Antibody Fv variants against a bacterial plasmid stabilization protein

A phenylalanine on a helix of the target, a bacterial plasmid stabilization protein, lies where loops from the heavy chain (HC) and light chain (LC) of this antibody Fv meet. All structures and outcomes described here are computed, and none has been tested by experiment.

Target sequence: MNWQVRYTKTFYKELAKIPEKVRQQIEEFAFGYTTKENPFGAGKVEKLKGYDDFYKVRFGSYRLGLRIDQENQVIEFRRVRHRQDIYRKFP

Starting Fv: VH: QVQLVQSGAEVKKPGASVKVSCKAFGYEFEDDTIHWVRQAPGQGLEWVGWIPLHFGFTNYAQKFQGRVTMTRDTSISTAYMELSRLRSDDTAVYYCARADILTRLFEIWGQGTMVTVSS VL: DIQMTQSPSSVSASVGDRVTIACRASESINNRLNWYQQRPGKAPQLLIYAASNLQSGVPSRFSGSGSGTDFTLTINSLQPEDFATYYCQQALRVRPTFGGGTKLEIK

Predicted structure:
């Protein structure tokens, strides 16, 4: 069972600014083969309260913002920012 | 048919820089990643880094951090690797290889570019 | 990073022989293991992907097996054109790593 994985331009720009050690952890989630198989597997994907299709993943002080369409099996990597900043623009 | 064609061999002195090109033919350049892999004479394969072609985000092996820059020009379907402050142990064949971002399956390789660093 | 250890580092065999090459990962990589053939003076070419799947155009005398940490490449009925160096590569992690290679000499 394979998910379609998408990445926004904003996600790439923000990821490039993340400190190296935490960025590597985010990269393994975002670009790892296991995400294509099942994004909900061993990961800590949390539903965003008040939204139907938006989720977050915690990486230290950083938050990864996702849109997940379970019906069509699409996961979209939208934002990654410090926890203090991410909810100003995400969703 | 998809092909990767690399620039020709280079001879450089220590301390110089080299920029190797990798031009894609036959498929949409923007859908995949380009990885750079080098091979010193008589040695194995060593990963240098990668760049997704639709966006200039990069990831480099730790030993090359600060000396390597990978770029791309999608208008001419070409990726580049620049290595600075060359030393004799940078002498190697440098390959570009195309892979899907999630599978890291290197289906298509360039012919390689020999970079020789000598005084 | 995941270390990939190949053995033997070289092997000498005759045309028609069966040859087995081993690759071991330092931690489980499931079936995310690829094999490449590199003939002298040439770029590597994909031979086997996901441990056991033959790439299009690869002769059926090649086969791969294994899962987890231990993998093998087998060449049945060795041919002169199989004289090459073989590399395994883990594809589980974002940063790929290669085995040290196994040089196959036909003797």
């Amino acid at each position: 069972m394979n998910w379609q994985v998408r990445y926004t331009k904003t996600f790439y720009k923000e990821l490039a600014k993340i400190p190296e050690k935490v960025r590597q952890q985010i990269e393994e989630f975002a670009f790892g083969y296991t995400t294509k198989e099942n994004p909900f597997g061993a990961g800590k994907v949390e539903k965003l309260k008040g939204y139907d299709d938006f989720y977050k993943v915690r990486f230290g002080s950083y938050r990864l913002g996702l849109r997940i369409d379970q019906e069509n099996q699409v996961i979209e990597f939208r934002r990654v920012r410090h926890r203090q900043d991410i909810y100003r623009k995400f969703p | 048919q998809v092909q990767l064609v690399q620039s020709g061999a280079e001879v450089k002195k220590p301390g110089a820089s080299v920029k190797v090109s990798c031009k894609a033919f036959g498929y949409e350049f923007e859908d995949d990643t380009i990885h750079w892999v080098r091979q010193a004479p008589g040695q194995g394969l060593e990963w240098v880094g990668w760049i997704p072609l639709h966006f200039g985000f990069t990831n480099y092996a730790q030993k090359f951090q600060g000396r390597v820059t990978m770029t791309r020009d999608t208008s001419i379907s070409t990726a580049y690797m620049e290595l600075s402050r060359l030393r004799s142990d940078d002498t190697a064949v440098y390959y570009c290889a195309r892979a899907d971002i999630l599978t890291r399956l290197f289906e298509i390789w360039g012919q390689g570019t020999m970079v020789t660093v000598s005084s | 990073d995941i270390q990939m250890t190949q053995s033997p580092s070289s092997v000498s065999a005759s045309v028609g022989d069966r040859v087995t090459i081993a690759c071991r990962a330092s931690e489980s990589i499931n079936n995310r293991l690829n094999w490449y053939q590199q003939r002298p003076g040439k770029a590597p070419q994909l031979l086997i992907y996901a441990a056991s799947n033959l790439q299009s155009g690869v002769p059926s005398r090649f086969s791969g097996s294994g899962s987890g940490t231990d993998f093998t490449l087998t060449i049945n009925s060795l041919q002169p054109e199989d004289f090459a160096t073989y590399y395994c590569q883990q594809a589980l992690r974002v940063r790929p790593t290669f085995g040290g290679g196994t040089k196959l000499e036909i003797k």

Numbering runs sequentially along each chain and follows no antibody convention. Antibody residues carry HC or LC, and residues without a prefix belong to the target.

The phenylalanine is F31, and in the starting model it is surrounded by HC W50, HC I101, HC L102 and LC V94. To one side, CDR-H2 covers a helical surface that includes Y12, L15, A16 and E27. The light chain meets E28 and Y33, while CDR-H3 reaches K36 and the strand residue V5. Each trial makes one mutation in the best design so far, called the reference, and is judged against it.

1. HC F57Y, in CDR-H2, raises predicted affinity. The phenylalanine lies against Y12, L15, A16, R23 and E27, and the tyrosine keeps all of these neighbours while adding a hydrogen bond to E27. The likely benefit is that a hydroxyl gives the acidic edge of this patch a polar partner without sacrificing the fit of the ring. This variant becomes the reference.

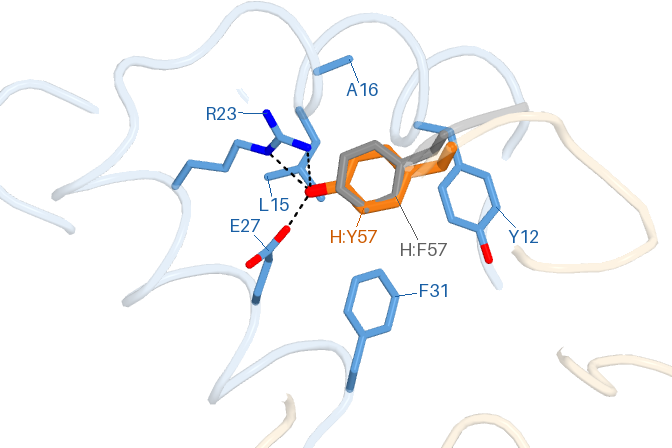
HC F57Y, with the old side chain in gray, the new one in orange, and target residues Y12, L15, A16, R23, E27 and F31 in blue. In every panel, a dashed line is a polar contact in that particular model; the text counts only contacts that most of the models share.

2. LC L92K, in CDR-L3, leaves predicted affinity about where it was. The leucine only grazes E28, whereas the lysine rests against Y33. Elsewhere, HC Y57 loses its packing contact with E27. The gain and the loss may offset each other, or both may be too small to matter. The reference keeps its leucine.

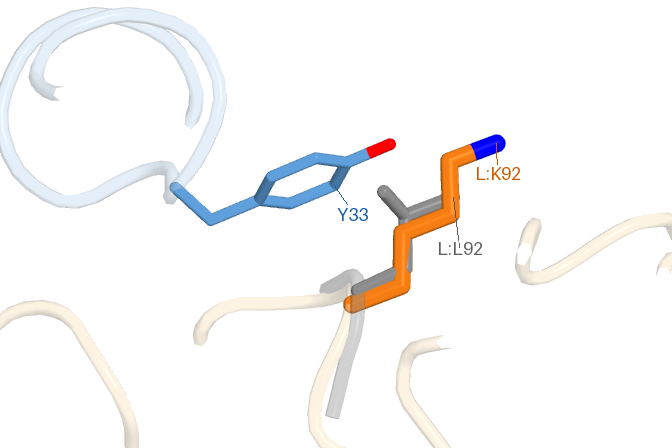
HC and LC interface detail at LC L92K, with target residue Y33.

3. With HC R104G, in CDR-H3, predicted affinity falls steeply. The arginine makes a hydrogen bond to the backbone of F31, but the glycine variant cannot be placed reliably on the target, so its contacts cannot be read. Glycine removes the side chain and makes the backbone more flexible, and either change could unsettle this loop. The mutation is dropped.

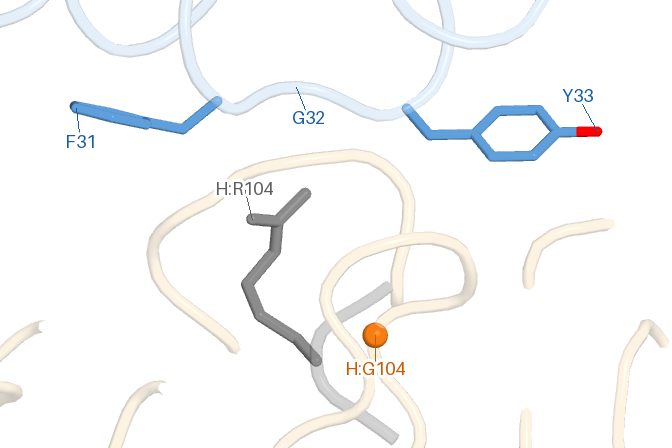
HC R104G beside target residues F31, G32 and Y33.

4. HC R104W is predicted to destabilize the complex. Like the arginine, the tryptophan hydrogen-bonds to the F31 backbone, so that contact alone does not explain the loss. A rigid, neutral indole may fit this spot less comfortably than a flexible chain with a charged tip. The arginine stays.

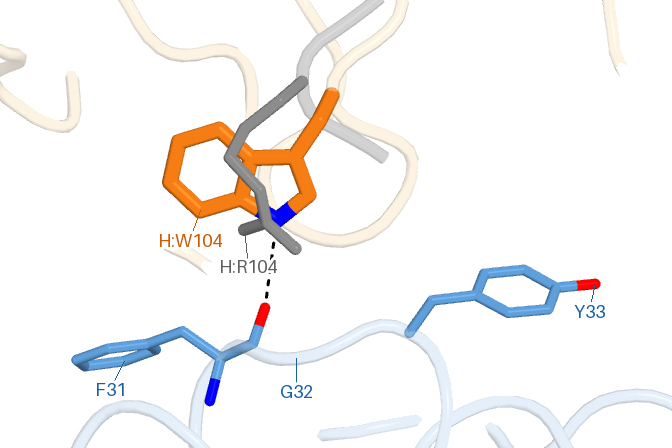
HC R104W with target residues F31, G32 and Y33.

5. The LC R32W variant, altered in CDR-L1, is expected to be a weaker binder. Both side chains lie against Y33, and the tryptophan picks up no new partner. Pairing two aromatic rings can be favorable when the geometry allows it, but here the broad indole may be awkward to accommodate. The reference is unchanged.

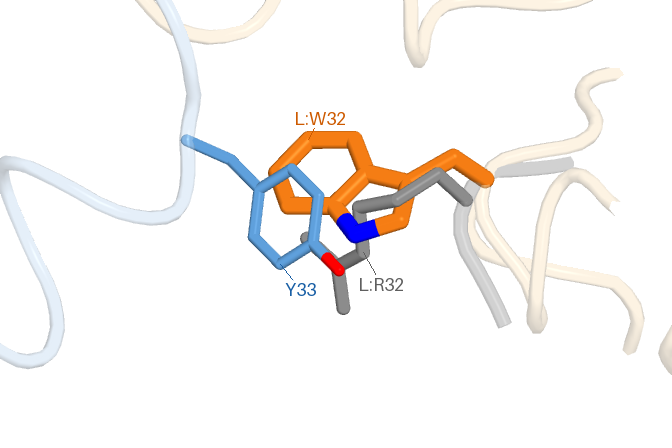
LC R32W next to target residue Y33.

6. HC R104N brings a large decrease in predicted affinity. Where the reference has arginine bonded to the F31 backbone, this variant has no dependable modelled arrangement on the target. Asparagine can donate hydrogen bonds, but its amide sits close to its own main chain and plausibly cannot span the gap. It is not carried forward.

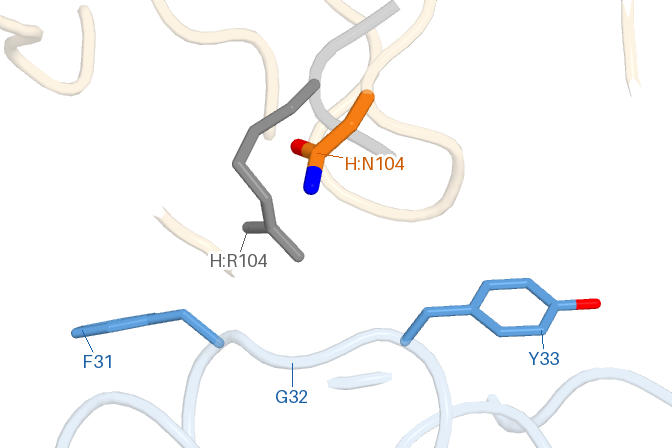
HC R104N and the target segment F31, G32 and Y33.

7. HC T58V, in CDR-H2, is predicted to be harmless, though it brings no gain. Neither threonine nor valine makes a persistent contact with the target, even though the flanking HC Y57 and HC N59 both engage E27. Exchanging a hydroxyl for a methyl preserves the branched shape and apparently matters little here. The threonine is retained.

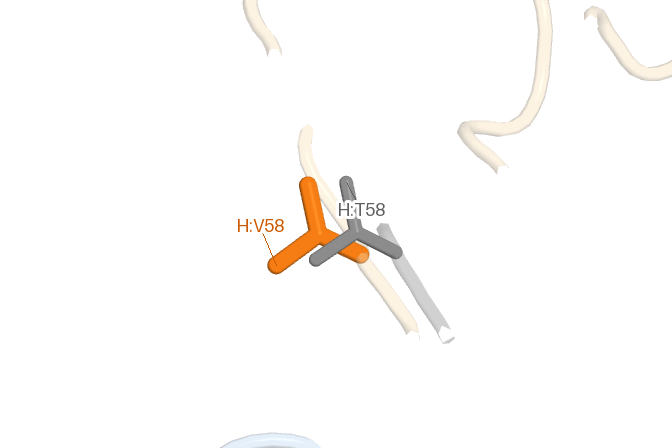
HC T58V, with no target residue near enough to be drawn.

8. After LC R32V, predicted affinity is essentially unchanged. Valine maintains the contact with Y33 despite being short and uncharged. This suggests that the position needs neither the length nor the charge of arginine, and that the tryptophan in trial 5 suffers from its bulk or shape. With nothing gained, LC R32 remains in the reference.

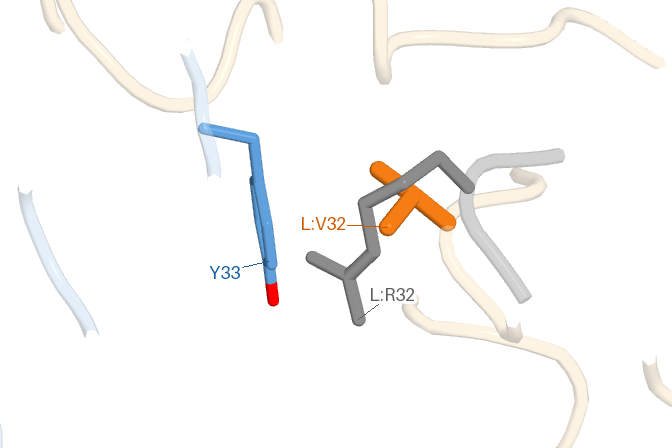
LC R32V alongside target residue Y33.

9. LC R95Y, in CDR-L3, is predicted to be harmful. In the reference the arginine forms a salt bridge with E20, and the tyrosine gives this up for a hydrogen bond to E27. A neutral hydroxyl is probably a poor exchange for a positive charge near these glutamates, especially as E27 already has heavy-chain partners. The mutation is set aside.

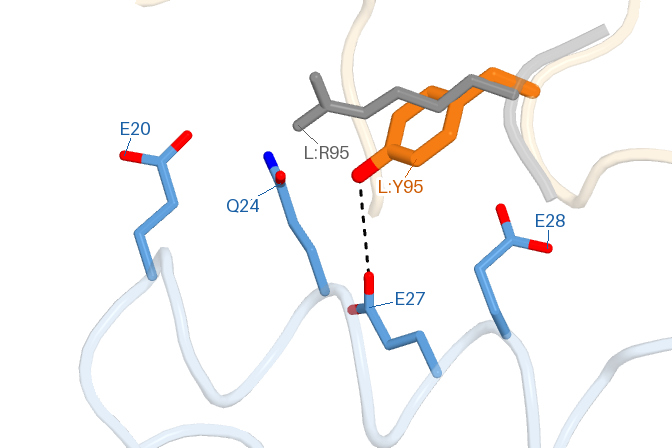
LC R95Y with target residues E20, Q24, E27 and E28.

10. HC R104Q lowers predicted affinity. The hydrogen bond to the F31 backbone disappears, and glutamine finds no lasting contact to replace it. Still, glutamine and tryptophan both cost less than glycine or asparagine. One reading is that a longer side chain partly supports the loop, while only arginine among those tried combines reach, hydrogen bonding and charge. The reference keeps HC R104.

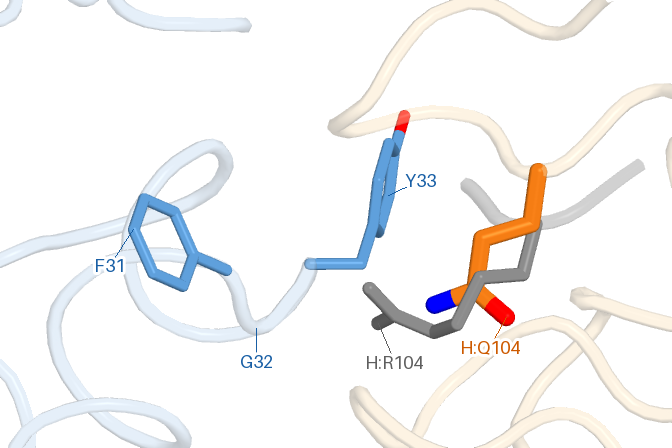
HC R104Q near target residues F31, G32 and Y33.

11. With HC D31N, in CDR-H1, predicted affinity rises sharply. The aspartate merely brushes V5, whereas the asparagine hydrogen-bonds to the V5 backbone and settles against Y7. The neighbouring HC E30 also gains a salt bridge with R6. Aspartate and asparagine are nearly the same size, but the amide can donate a hydrogen bond to a backbone carbonyl, which a carboxylate cannot. That difference probably lets the loop engage the target's strand. This variant is the new reference.

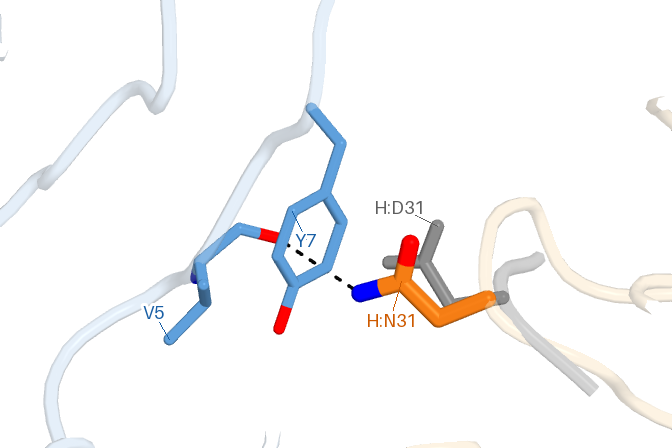
HC D31N beside target residues V5 and Y7.

12. HC P52V, in CDR-H2, is predicted to stabilize the complex. Proline and valine both sit against Y12, so the contacts offer no obvious explanation. The branched valine may fit the ring more closely, or removing proline's backbone constraint may let the loop relax. The mutation is carried forward alongside HC Y57 and HC N31.

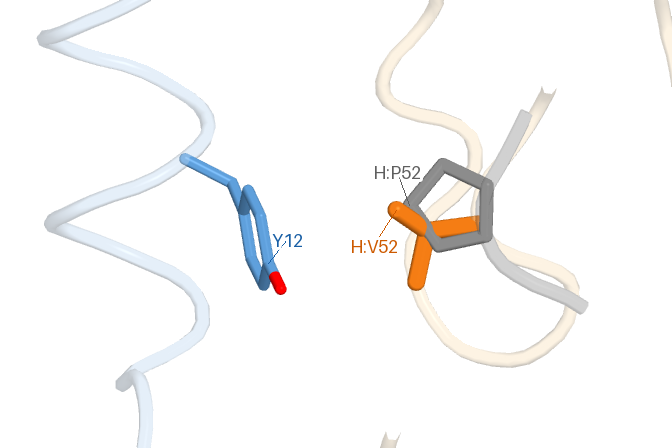
HC P52V with target residue Y12.

13. LC V94G, in CDR-L3, is expected to give a weaker binder. The valine nestles among E27, E28 and F31, and its backbone hydrogen-bonds to E28. Glycine retains only a glancing contact with E28. Nearby, LC L92 gains a main-chain hydrogen bond with the Y33 backbone and LC R93 gains a salt bridge with E28. The loop seems to adjust, but its new polar contacts apparently cannot replace what the valine provides. LC V94 stays.

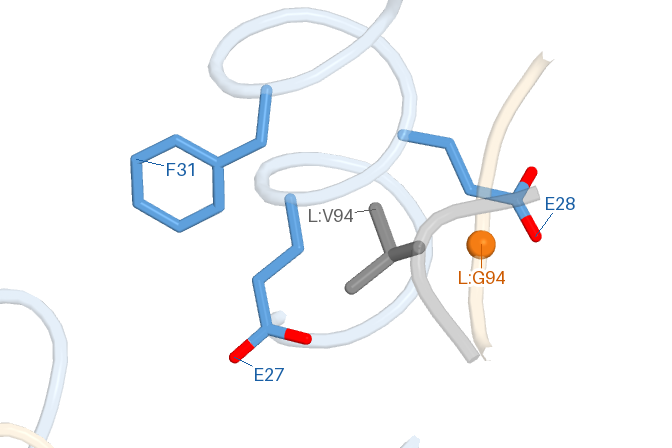
LC V94G among target residues E27, E28 and F31.

14. HC I101V, in CDR-H3, makes no appreciable difference to predicted affinity. Isoleucine touches both Y7 and F31, and valine still reaches both with one carbon fewer. A branched aliphatic side chain of either size seems adequate against these rings. The reference retains isoleucine.

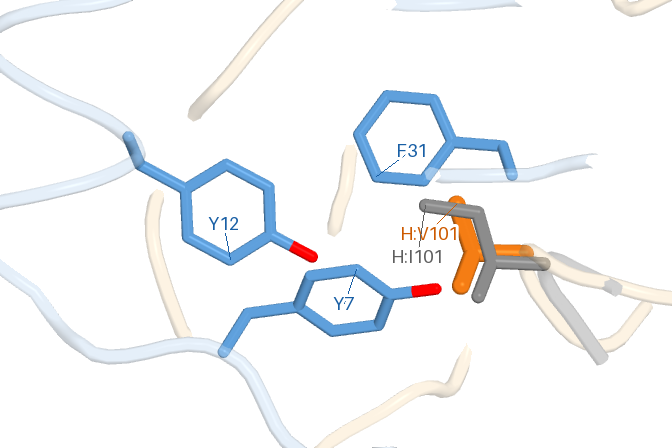
HC I101V with target residues Y7, Y12 and F31.

15. HC F55M, in CDR-H2, is predicted to be neither helpful nor harmful. Methionine lies along K9 and Y12, just as phenylalanine does in the reference. The position appears to need nonpolar surface more than an aromatic ring as such, and a flexible thioether can supply that. The phenylalanine is kept.

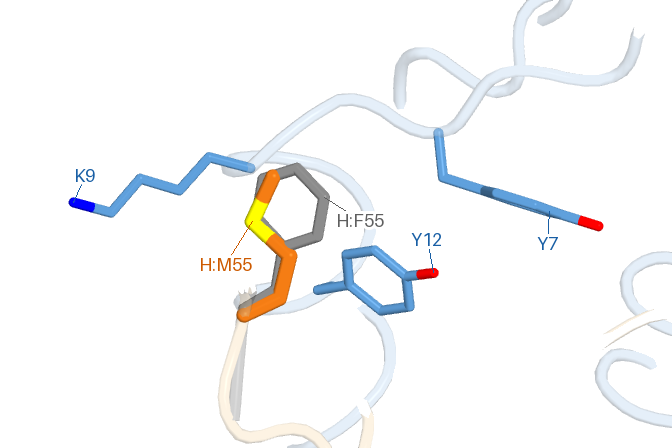
HC F55M next to target residues Y7, K9 and Y12.

16. HC N31D restores the starting residue in CDR-H1, and predicted affinity decreases. The aspartate still contacts Y7, but the hydrogen bond to the V5 backbone is gone. This agrees in direction with trial 11, now with HC V52 present, and supports the inference that the amide's hydrogen bond matters beyond simple contact with Y7. The asparagine remains.

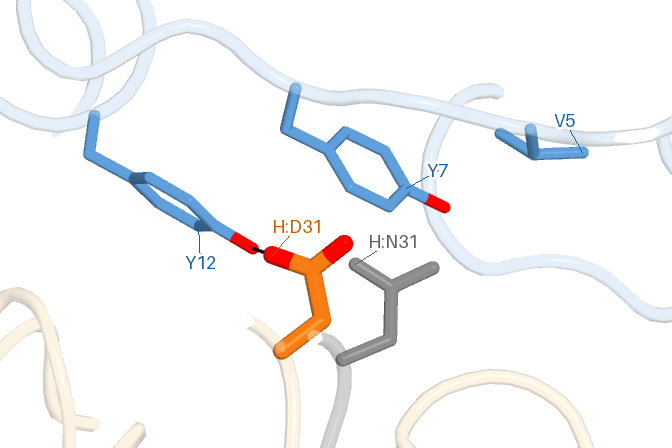
HC N31D with target residues V5, Y7 and Y12.

17. With HC T103N, in CDR-H3, predicted affinity holds roughly level. The threonine leans on Y33, while the asparagine has no consistent target partner. However, Y33 gains a hydrogen bond from LC N30 and a contact with LC L92, so the light chain may be compensating. The mutation is not adopted.

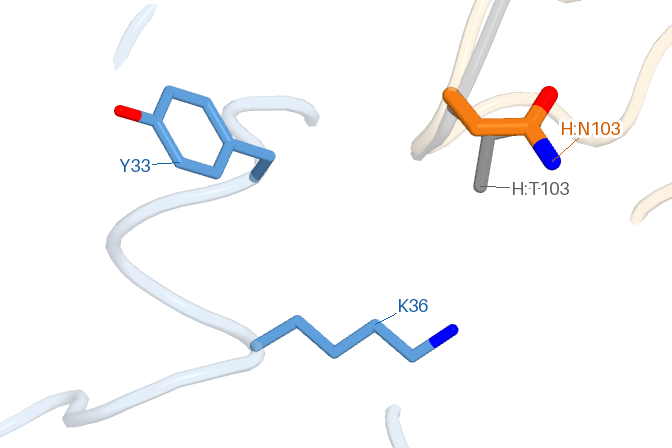
HC T103N near target residues Y33 and K36.

The best design overall is the reference established in trial 12, which carries HC D31N, HC P52V and HC F57Y with an unchanged light chain. It is expected to be a much stronger binder than the starting Fv, and its interface is modelled with confidence.

Final Fv: VH: QVQLVQSGAEVKKPGASVKVSCKAFGYEFENDTIHWVRQAPGQGLEWVGWIVLHFGYTNYAQKFQGRVTMTRDTSISTAYMELSRLRSDDTAVYYCARADILTRLFEIWGQGTMVTVSS VL: DIQMTQSPSSVSASVGDRVTIACRASESINNRLNWYQQRPGKAPQLLIYAASNLQSGVPSRFSGSGSGTDFTLTINSLQPEDFATYYCQQALRVRPTFGGGTKLEIK

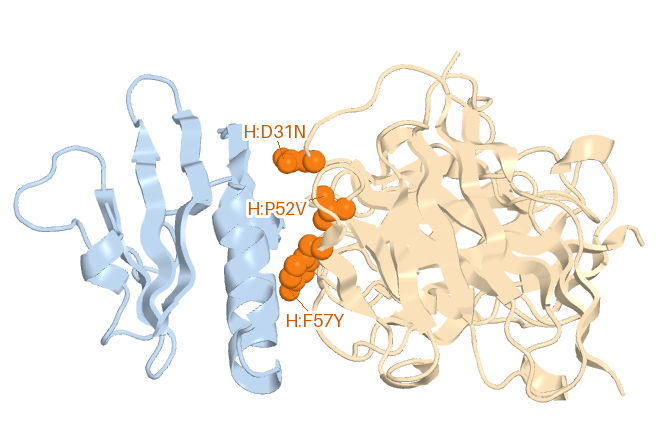
The whole final complex, with the target in pale blue, the Fv in pale orange and the side chains that differ from the start as orange spheres.

The predictions favor a binder that surrounds F31 with nonpolar side chains and places hydrogen-bond donors precisely around that core. HC W50, HC I101, HC L102 and LC V94 provide the cover. Valine serves as well as isoleucine at HC 101, while LC 94 does better with valine than with no side chain. HC W50 and HC L102 are never varied, so their roles rest on modelled contacts alone. Against Y12, the predictions prefer valine to proline at HC 52 and accept either phenylalanine or methionine at HC 55.

The polar positions look more exacting. The favored residues are arginine at HC 104 for the F31 backbone, asparagine at HC 31 for the V5 backbone, and tyrosine at HC 57 for E27 and the helical patch beside it. Arginine is also preferred to tyrosine at LC 95, although its salt bridge to E20 is not among the final model's main contacts. That model does pair HC E30 with R6 and LC R32 with E37.

The rim around Y33 is more forgiving, with valine at LC 32, lysine at LC 92 and asparagine at HC 103 each tolerated singly. The changes to avoid, on these predictions, are tryptophan at LC 32, glycine at LC 94, a carboxylate at HC 31 and any of the tested replacements for HC R104, above all the short ones.